An arginine stands among the leucines of an exposed helix on the target, a PemK-like protein from Corynebacterium, and a 90-residue helical minibinder is modelled against this site. All structures and outcomes here come from computer prediction, so real binding may differ.

Target sequence: MIRSWRAHDGATNEPPHAKHRLDRRRRDTSALDQGLDLLNERLGNTSEKLSDLPVAHIEVIPTATMSRNIFYAPDMDGQAESGEVVWFSPPTDPPQERSMLVVGRDRHEVLGLLISANENHTDDEDWLPIGSGEWQASGTPCWVRLDKVLSIPEDNVRRRGTLFPPRRFERIADSLRKRFDWS

Starting binder: KKKKKKKTKKKIKKLKKKLKKQEKKLKKLLKKYKDRKKEFKIILFALSAVKRAQSRLELMELLEIDDEGSINNLDKKVTDIAIAVYKALQ

Structure prediction before any mutation:
């Protein structure tokens, strides 16, 4: 049923709505620079303008505060859903592309767990080993961060049709249920 | 390379503490200046900027950013907030 929600039907729909959700996050990163600009302007300082810096579109949220039902359903409605791997570009220098495992949605926000190939995570209880897969081109074993959820606007994630293996997903889901009161 | 990573993690930890101290100080200043309209607004802007810096630092830590320049840039912005508040309250 009706997955064309993102169909561009009018000039006033997606931009205003995306502005409201993205504006909270853009404001947080952009507003640091805007706040500094405003403070310096009121003080008469000639500091460089900071508001042109890239806006972070990513919120980091404690997993325990986001408890919800979790189940494997990557093809449910044609959108990025739990069990799909997606990519995004964090506001870093140099630029990088990272992947995350989708574990849910909140309206137009995609919720995911960060995937990392950093071998130092082997001894870190916050990182669960997930093996190798399409989420890392080199085939290097990876980990997923359990105690932090990334919330990213759906327009800022890139989909490649990568499905996380169901059995490994269920182990992650079990960890979320046991450790963070998900259901 | 590993020594740089430890130094970067230490800088992030110090910056987190610095931001927490600034947030606490600004909240106290809000109470002190609640009847001083101009100063109150400036302190509100500064508190908002501190909270945004905390969010940016949390993201940098999660993504394992070990670029010292990026951390130093953020640290400079945090220092600028403190200077701006100091100047505004003189």
């Amino acid at each position: 049923m009706i997955r064309s929600w993102r169909a561009h039907d009018g000039a006033t729909n997606e931009p205003p709505h995306a502005k409201h959700r993205l504006d909270r996050r853009r404001r947080d990163t952009s507003a640091l620079d805007q706040g500094l600009d405003l403070l310096n302007e009121r003080l008469g300082n000639t500091s460089e303008k900071l508001s042109d810096l890239p806006v972070a579109h990513i919120e980091v949220i404690p997993t325990a505060t986001m408890s919800r039902n979790i189940f494997y359903a990557p093809d449910m409605d044609g959108q990025a859903e739990s069990g799909e791997v997606v990519w995004f570009s964090p506001p870093t220098d140099p630029p990088q592309e990272r992947s995350m495992l989708v574990v849910g949605r909140d309206r137009h926000e995609v919720l995911g767990l960060l995937i990392s190939a950093n071998e130092n995570h082997t001894d870190d209880e916050d990182w669960l080993p997930i093996g190798s897969g399409e989420w890392q081109a080199s085939g290097t074993p990876c980990w997923v961060r359990l105690d932090k959820v990334l919330s990213i606007p759906e327009d800022n994630v890139r989909r490649r049709g990568t499905l996380f293996p169901p059995r490994r997903f269920e182990r992650i889901a079990d960890s979320l249920r046991k450790r963070f009161d998900w259901s | 390379k590993k020594k740089k990573k430890k130094k970067t993690k230490k800088k992030i930890k110090k910056l987190k503490k610095k931001l927490k101290k600034q947030e606490k100080k600004l909240k106290k200043l809000l109470k002190k200046y609640k009847d001083r309209k101009k100063e109150f607004k400036i302190i509100l802007f500064a508190l908002s900027a501190v909270k945004r810096a905390q969010s940016r630092l949390e993201l940098m830590e999660l993504l394992e950013i070990d670029d010292e320049g990026s951390i130093n840039n953020l640290d400079k912005k945090v220092t600028d907030i403190a200077i701006a508040v100091y100047k505004a309250l003189q």

At the start, the binder's I42, F45 and A84 gather around the target's L39. Further along, binder L59, L62 and L63 cover a patch that includes target I58, V60 and L114. Each step mutates the binder and is compared with the working design, the best one so far.

## Step 1: positions 45 and 63

Q: What does F45Y+L63K do?

A: The variant ranks worse. Binder F45 had touched target L39, and L63 had rested against target P90, R98 and L114. The variant has no reliable placement, so its contacts cannot be read. Adding a hydroxyl and a charge to largely nonpolar contacts plausibly costs something. The starting design stays.

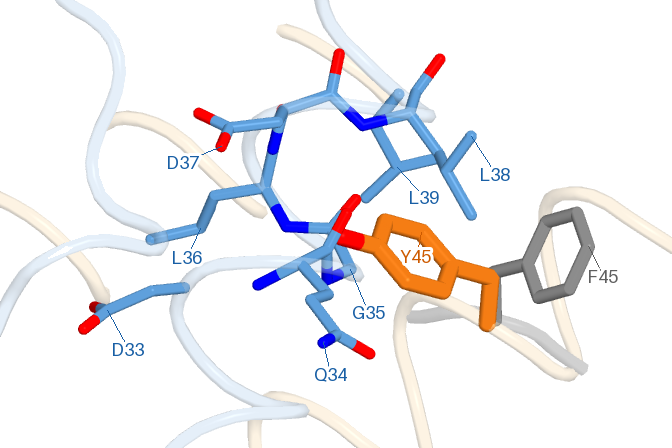
F45Y is laid onto the earlier pose near target G35, L36 and L39, with the old side chain gray, the new one orange and the target's residues blue. Throughout, dashed lines are the polar contacts of just the one model drawn; only those that persist from model to model count as bonds in the text.

## Step 2: positions 41, 46, 56 and 77

Q: How does K41L+A46L+R56L+K77H fare?

A: Predicted binding is improved. Binder positions 41 and 46 had no steady partners; now L41 meets target A31 and L38, and L46 meets target L39. Position 56 still only grazes the target, and H77 keeps the lysine's contact with target L53. The binder repositions, and its E39 pairs with the target's R42. Better nonpolar coverage of the target helix is a likely reason, though no mutation is isolated. All four enter the working design.

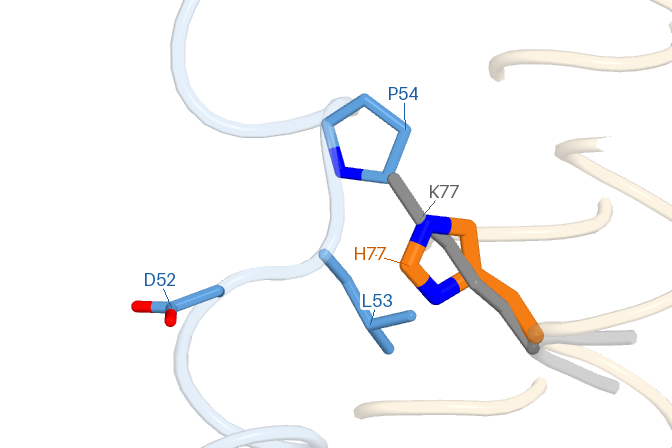
K77H is shown near target D52, L53 and P54, with the old binder laid onto the new pose.

## Step 3: positions 45 and 88

Q: What follows from F45M+A88N?

A: This variant is predicted to bind more weakly. Binder F45 had spanned target G35, L36, L39 and L50, whereas methionine reaches only target L43. On the binder's third helix, N88 loses the hydrogen bond that the A88 backbone made with target R42. The binder moves, and its contacts with target L38 go too. A flexible methionine may replace a broad ring poorly. Neither mutation is kept.

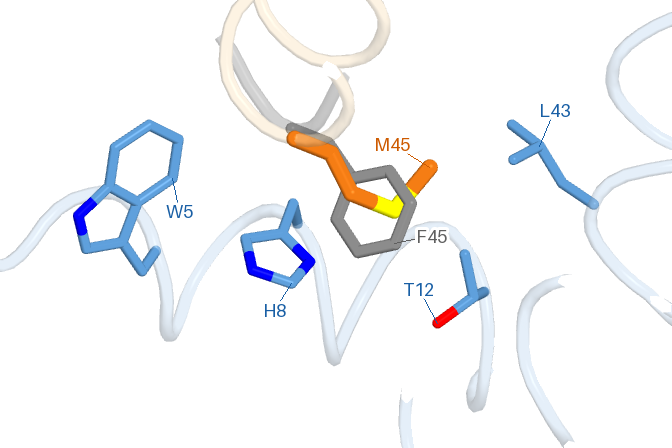
F45M is shown with target W5, H8, T12 and L43, with the old binder laid onto the new pose.

## Step 4: positions 64 and 65

Q: What happens with E64L+I65F in the binder's loop?

A: It ranks worse. Binder E64 had hydrogen-bonded to target N118, which a leucine side chain cannot do, and L64 finds no steady partner. Binder I65 had lain against target T92, while F65 only brushes target N118 and H121. The binder also shifts and loses the salt bridge from its E39 to target R42. The working design keeps its loop.

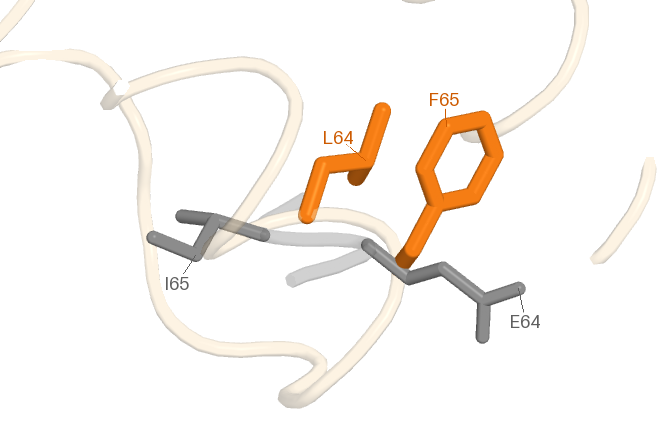
E64L+I65F is shown with the old binder laid onto the new pose, and no target residue is near enough to draw.

## Step 5: positions 38 and 62

Q: Where does K38E+L62V leave the design?

A: It is predicted to bind more tightly. Binder E38 retains the contact with target L38 and adds a salt bridge to target R42, which now has two acidic partners. V62 touches only target V60, where leucine also reached target L114, R145 and K148. Meanwhile, binder L63 gains target L150, and binder R52 engages target L53. The charge reversal is an appealing explanation, but the smaller valine may also help the helix settle. Both are carried forward.

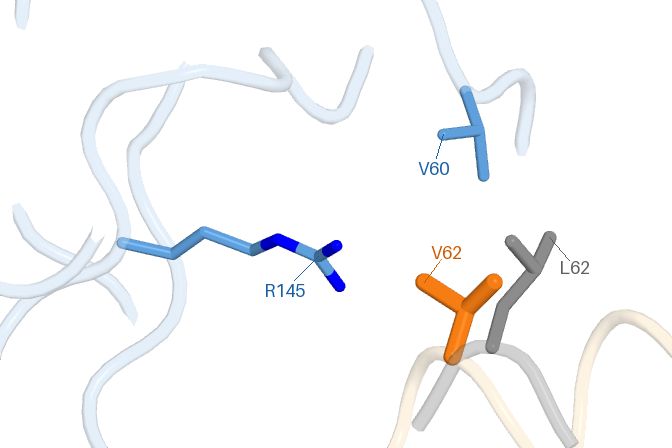
L62V is shown beside target V60 and R145, with the old binder laid onto the new pose.

## Step 6: positions 52 and 56

Q: What is the effect of R52Q+L56I?

A: Predicted binding is essentially unchanged. Binder Q52 gives up arginine's salt bridge with target D52, but still touches target L53 and hydrogen-bonds to the backbone, now at target P54. I56 keeps leucine's contact with that proline and adds target P91. Gains and losses may cancel, and the working design stays.

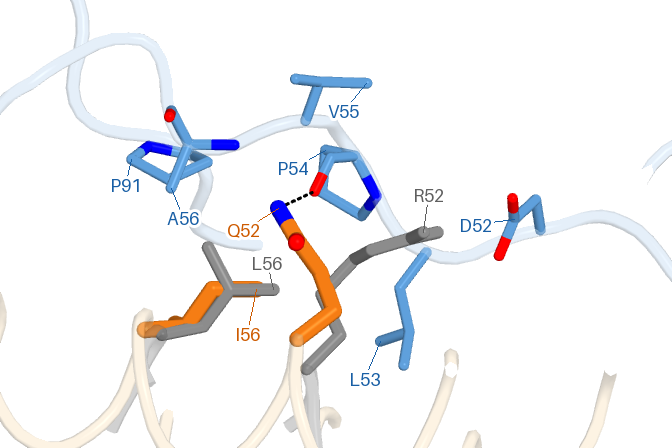
R52Q+L56I is shown near target D52, L53, P54 and P91.

## Step 7: positions 45, 48, 62 and 84

Q: What comes of F45L+S48V+V62L+A84Y?

A: Predicted binding is greatly reduced. Binder L45 touches target L32 and G35 but loses the ring's contacts with target L36 and L39. Y84 hydrogen-bonds to the backbone of target E48, yet gives up alanine's contacts with target L39 and L43. V48 stays against target L32, and L62 regains target R145. Uncovering the target's L39 from two sides may be the main cost. All four are dropped.

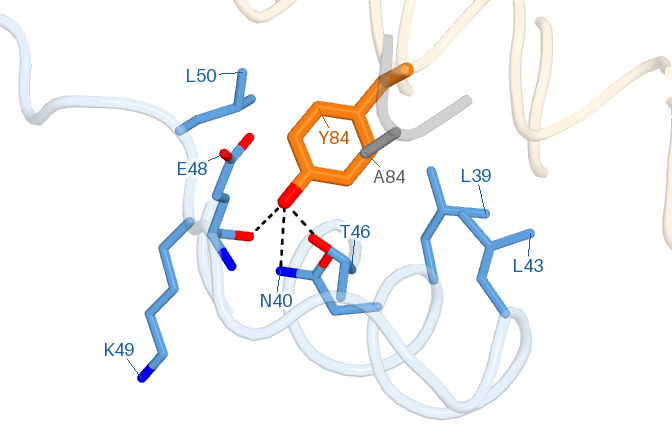
A84Y is shown among target L39, L43, E48 and L50, with the old binder laid onto the new pose.

## Step 8: positions 1, 53, 59 and 62

Q: How does the design respond to K1Y+A53L+L59F+V62R?

A: It ranks far worse. Binder K1 had paired with target E119, A53 had skimmed target L53, and L59 and V62 had touched target I58 and V60, respectively. The variant cannot be placed with confidence. Larger side chains may crowd this surface, and an arginine at 62 would lie near the target's positive R145 and K148. Nothing is kept.

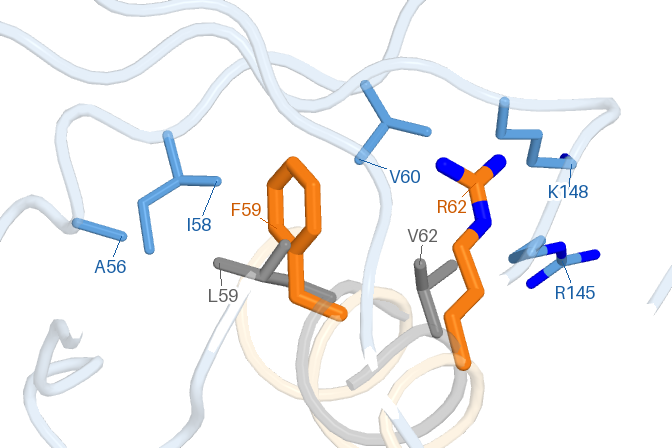
L59F and V62R are laid onto the earlier pose near target I58, V60, R145 and K148.

## Step 9: positions 56 and 59

Q: And what about L56E+L59F?

A: The variant is predicted to bind far more weakly. The two binder leucines had covered target P54 and I58, and again no trustworthy arrangement emerges. Glutamate would bring a charge against a proline, and phenylalanine may be too bulky. L59F appears in two large setbacks, which casts suspicion on it, though it is never tested alone. Both leucines remain.

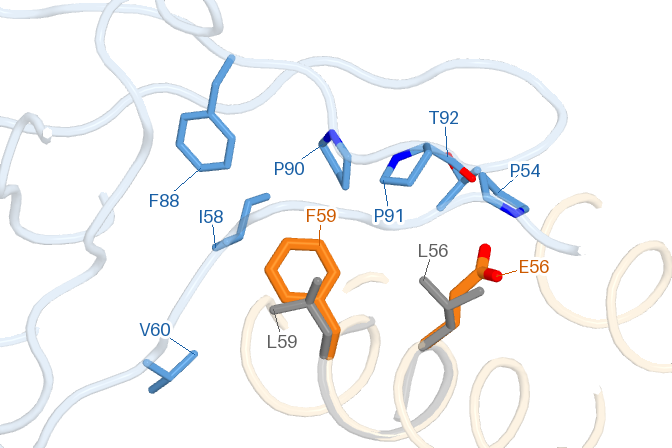
L56E+L59F is laid onto the earlier pose near target P54, I58, P90 and P91.

## Step 10: positions 38 and 41

Q: What does E38R+L41Y bring?

A: Predicted binding is reduced. Binder R38 still touches target L38, but its salt bridge is with target E41 instead of R42. Y41 keeps leucine's contacts and adds target Q34, while binder I42 loses touch with target R42. Together with step 5, this suggests that position 38 prefers an acid, although tyrosine may share the cost. The working design is retained.

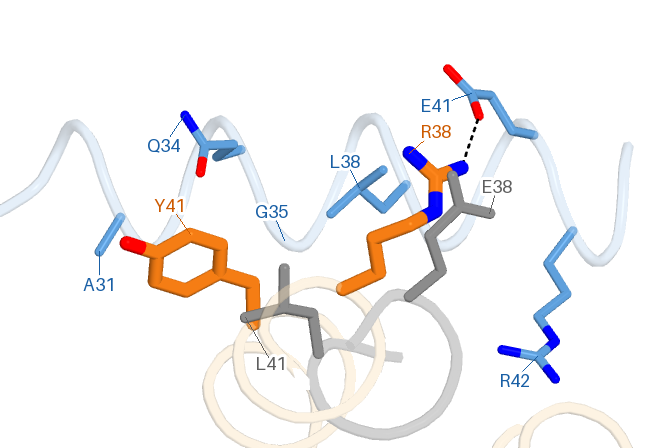
E38R+L41Y is shown along target A31, Q34, L38, E41 and R42.

## Step 11: positions 49 and 60

Q: How does A49L+M60Y compare?

A: It ranks better. Binder A49 had hardly reached target D52 and L53, whereas leucine sits against target L50. Y60 preserves methionine's contact with target T92 and adds a hydrogen bond to the backbone of target P91. Binder E64 also regains its hydrogen bond to target N118, though binder R52 loses its salt bridge. The larger side chains probably fill spare room, and both join the working design.

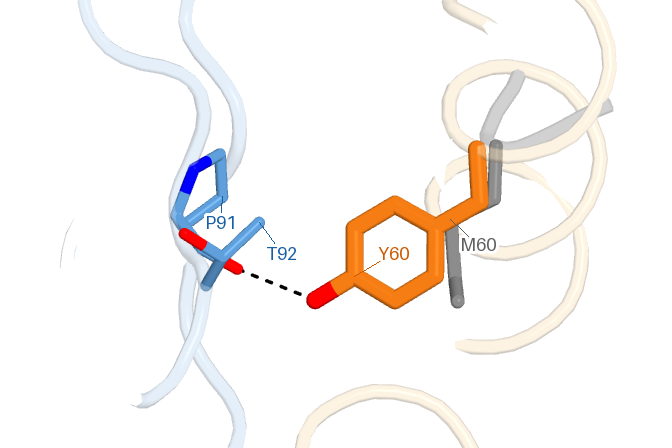
M60Y is shown beside target P91 and T92.

## Step 12: positions 39, 56, 60 and 88

Q: What results from E39K+L56K+Y60F+A88V?

A: Predicted binding falls sharply. Binder K39 puts a positive charge next to target R42, where glutamate had formed a salt bridge. Binder E38 loses its bridge too, and V88 lacks alanine's backbone hydrogen bond to that arginine. K56 leaves target L53 and P54 for P91, and F60 touches that proline without tyrosine's hydrogen bond. Losing three polar links to one arginine is a likely cause. None of these mutations survives.

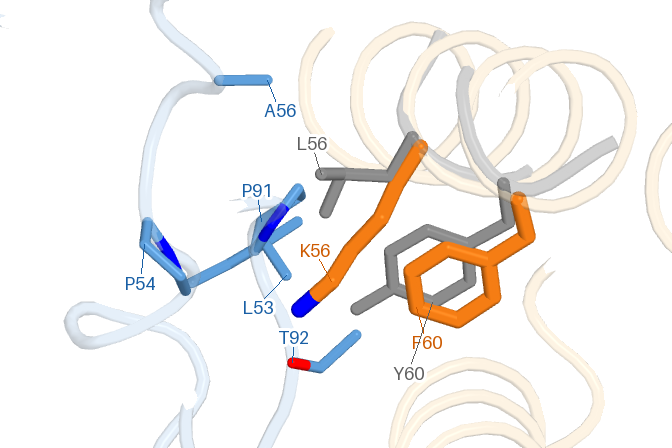
L56K and Y60F are shown near target L53, P54, P91 and T92.

## Step 13: positions 39 and 88

Q: How does E39W+A88E turn out?

A: The pair ranks worse. Binder W39 leans on target R42 but cannot form glutamate's salt bridge. E88 touches target L39, R42 and L43, yet it makes no replacement bridge and loses the backbone hydrogen bond. Extra contact apparently does not repay the lost polar links, and the working design stands.

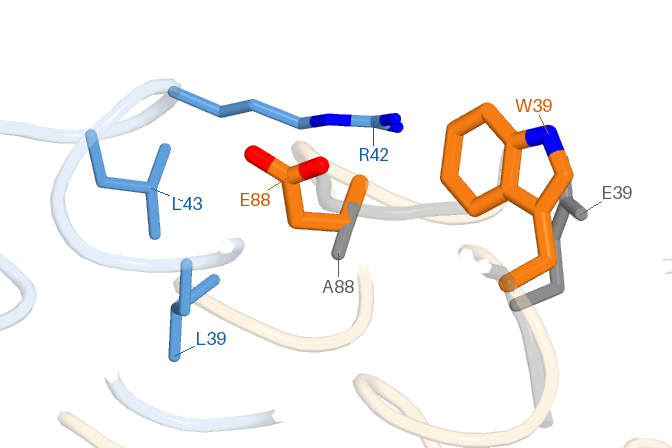
E39W+A88E is shown around target L39, R42 and L43.

## Step 14: positions 48 and 49

Q: What does S48Q+L49Q change?

A: The design is predicted to bind more weakly. Binder Q48 touches target L32 much as serine did. Q49 abandons target L50 and hydrogen-bonds to target D52 and the backbone of target L53, while binder L56 loses target P54. Since polar groups must shed water to bond, the new links may be worth less than the leucine contact. Both mutations are discarded.

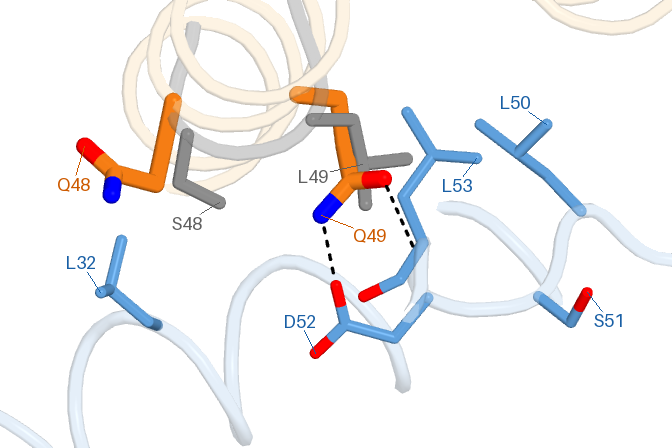
S48Q+L49Q is shown near target L32, L50, D52 and L53.

## Step 15: positions 60 and 77

Q: What happens with Y60F+H77K?

A: It ranks about the same. Binder F60 keeps target T92 but loses the hydrogen bond to target P91. K77 keeps target L53 but loses target D52. Unless the effects offset each other, neither the hydroxyl nor the histidine matters much, suggesting that other changes drove steps 2 and 12. The working design is unchanged.

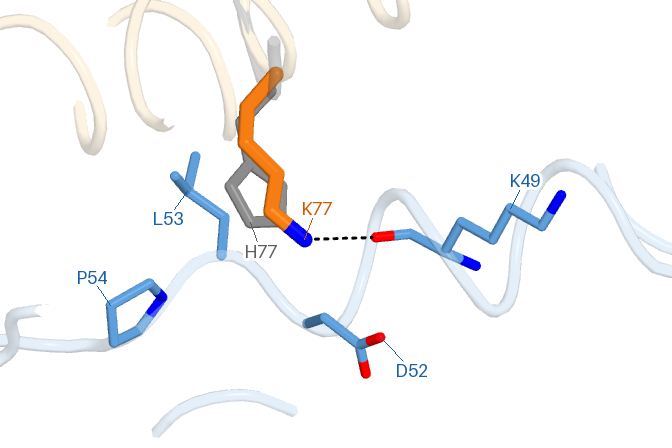
H77K is shown near target K49, D52, L53 and P54.

## The final design

The best design comes from step 11 and carries K38E+K41L+A46L+A49L+R56L+M60Y+L62V+K77H. It ranks far better than the start, and its interface is predicted with confidence.

Final binder: KKKKKKKTKKKIKKLKKKLKKQEKKLKKLLKKYKDRKEEFLIILFLLSLVKRAQSLLELYEVLEIDDEGSINNLDKHVTDIAIAVYKALQ

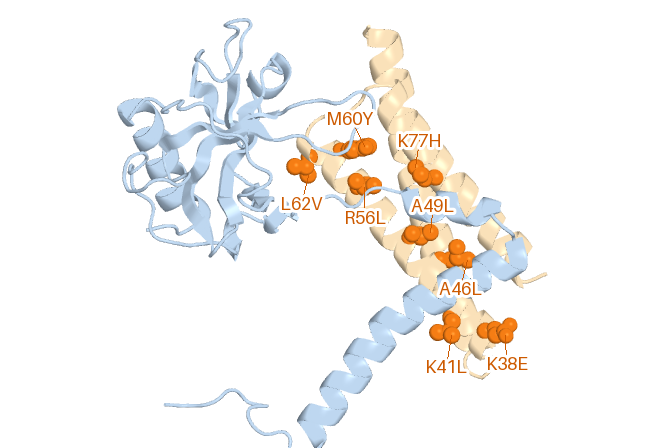
The whole final complex shows the target in pale blue and the binder in pale orange, with side chains that differ from the start as orange spheres.

## What this target wants

Because mutations came in groups, preferences at single positions are inferences. Around the target's R42, the predictions favor glutamates at binder positions 38 and 39, with alanine at 88 offering a backbone hydrogen bond. Along the target's L38, L39 and L50, they favor nonpolar cover from binder L41, I42, F45, L46 and L49.

Across the target's P54, I58, V60 and L114, they favor moderately sized aliphatic side chains at binder 56, 59, 62 and 63. An aromatic ring at binder 60 suits target T92, and binder E64 supplies hydrogen bonds to target S116, N118 and H121. Binder 52 and 77 appear more tolerant.

The predictions argue against positive charge at binder 38 or 39, charged residues at 56, 62 or 63, bulky rings at 59 or 84, and replacing F45 or trading L49 for a polar side chain.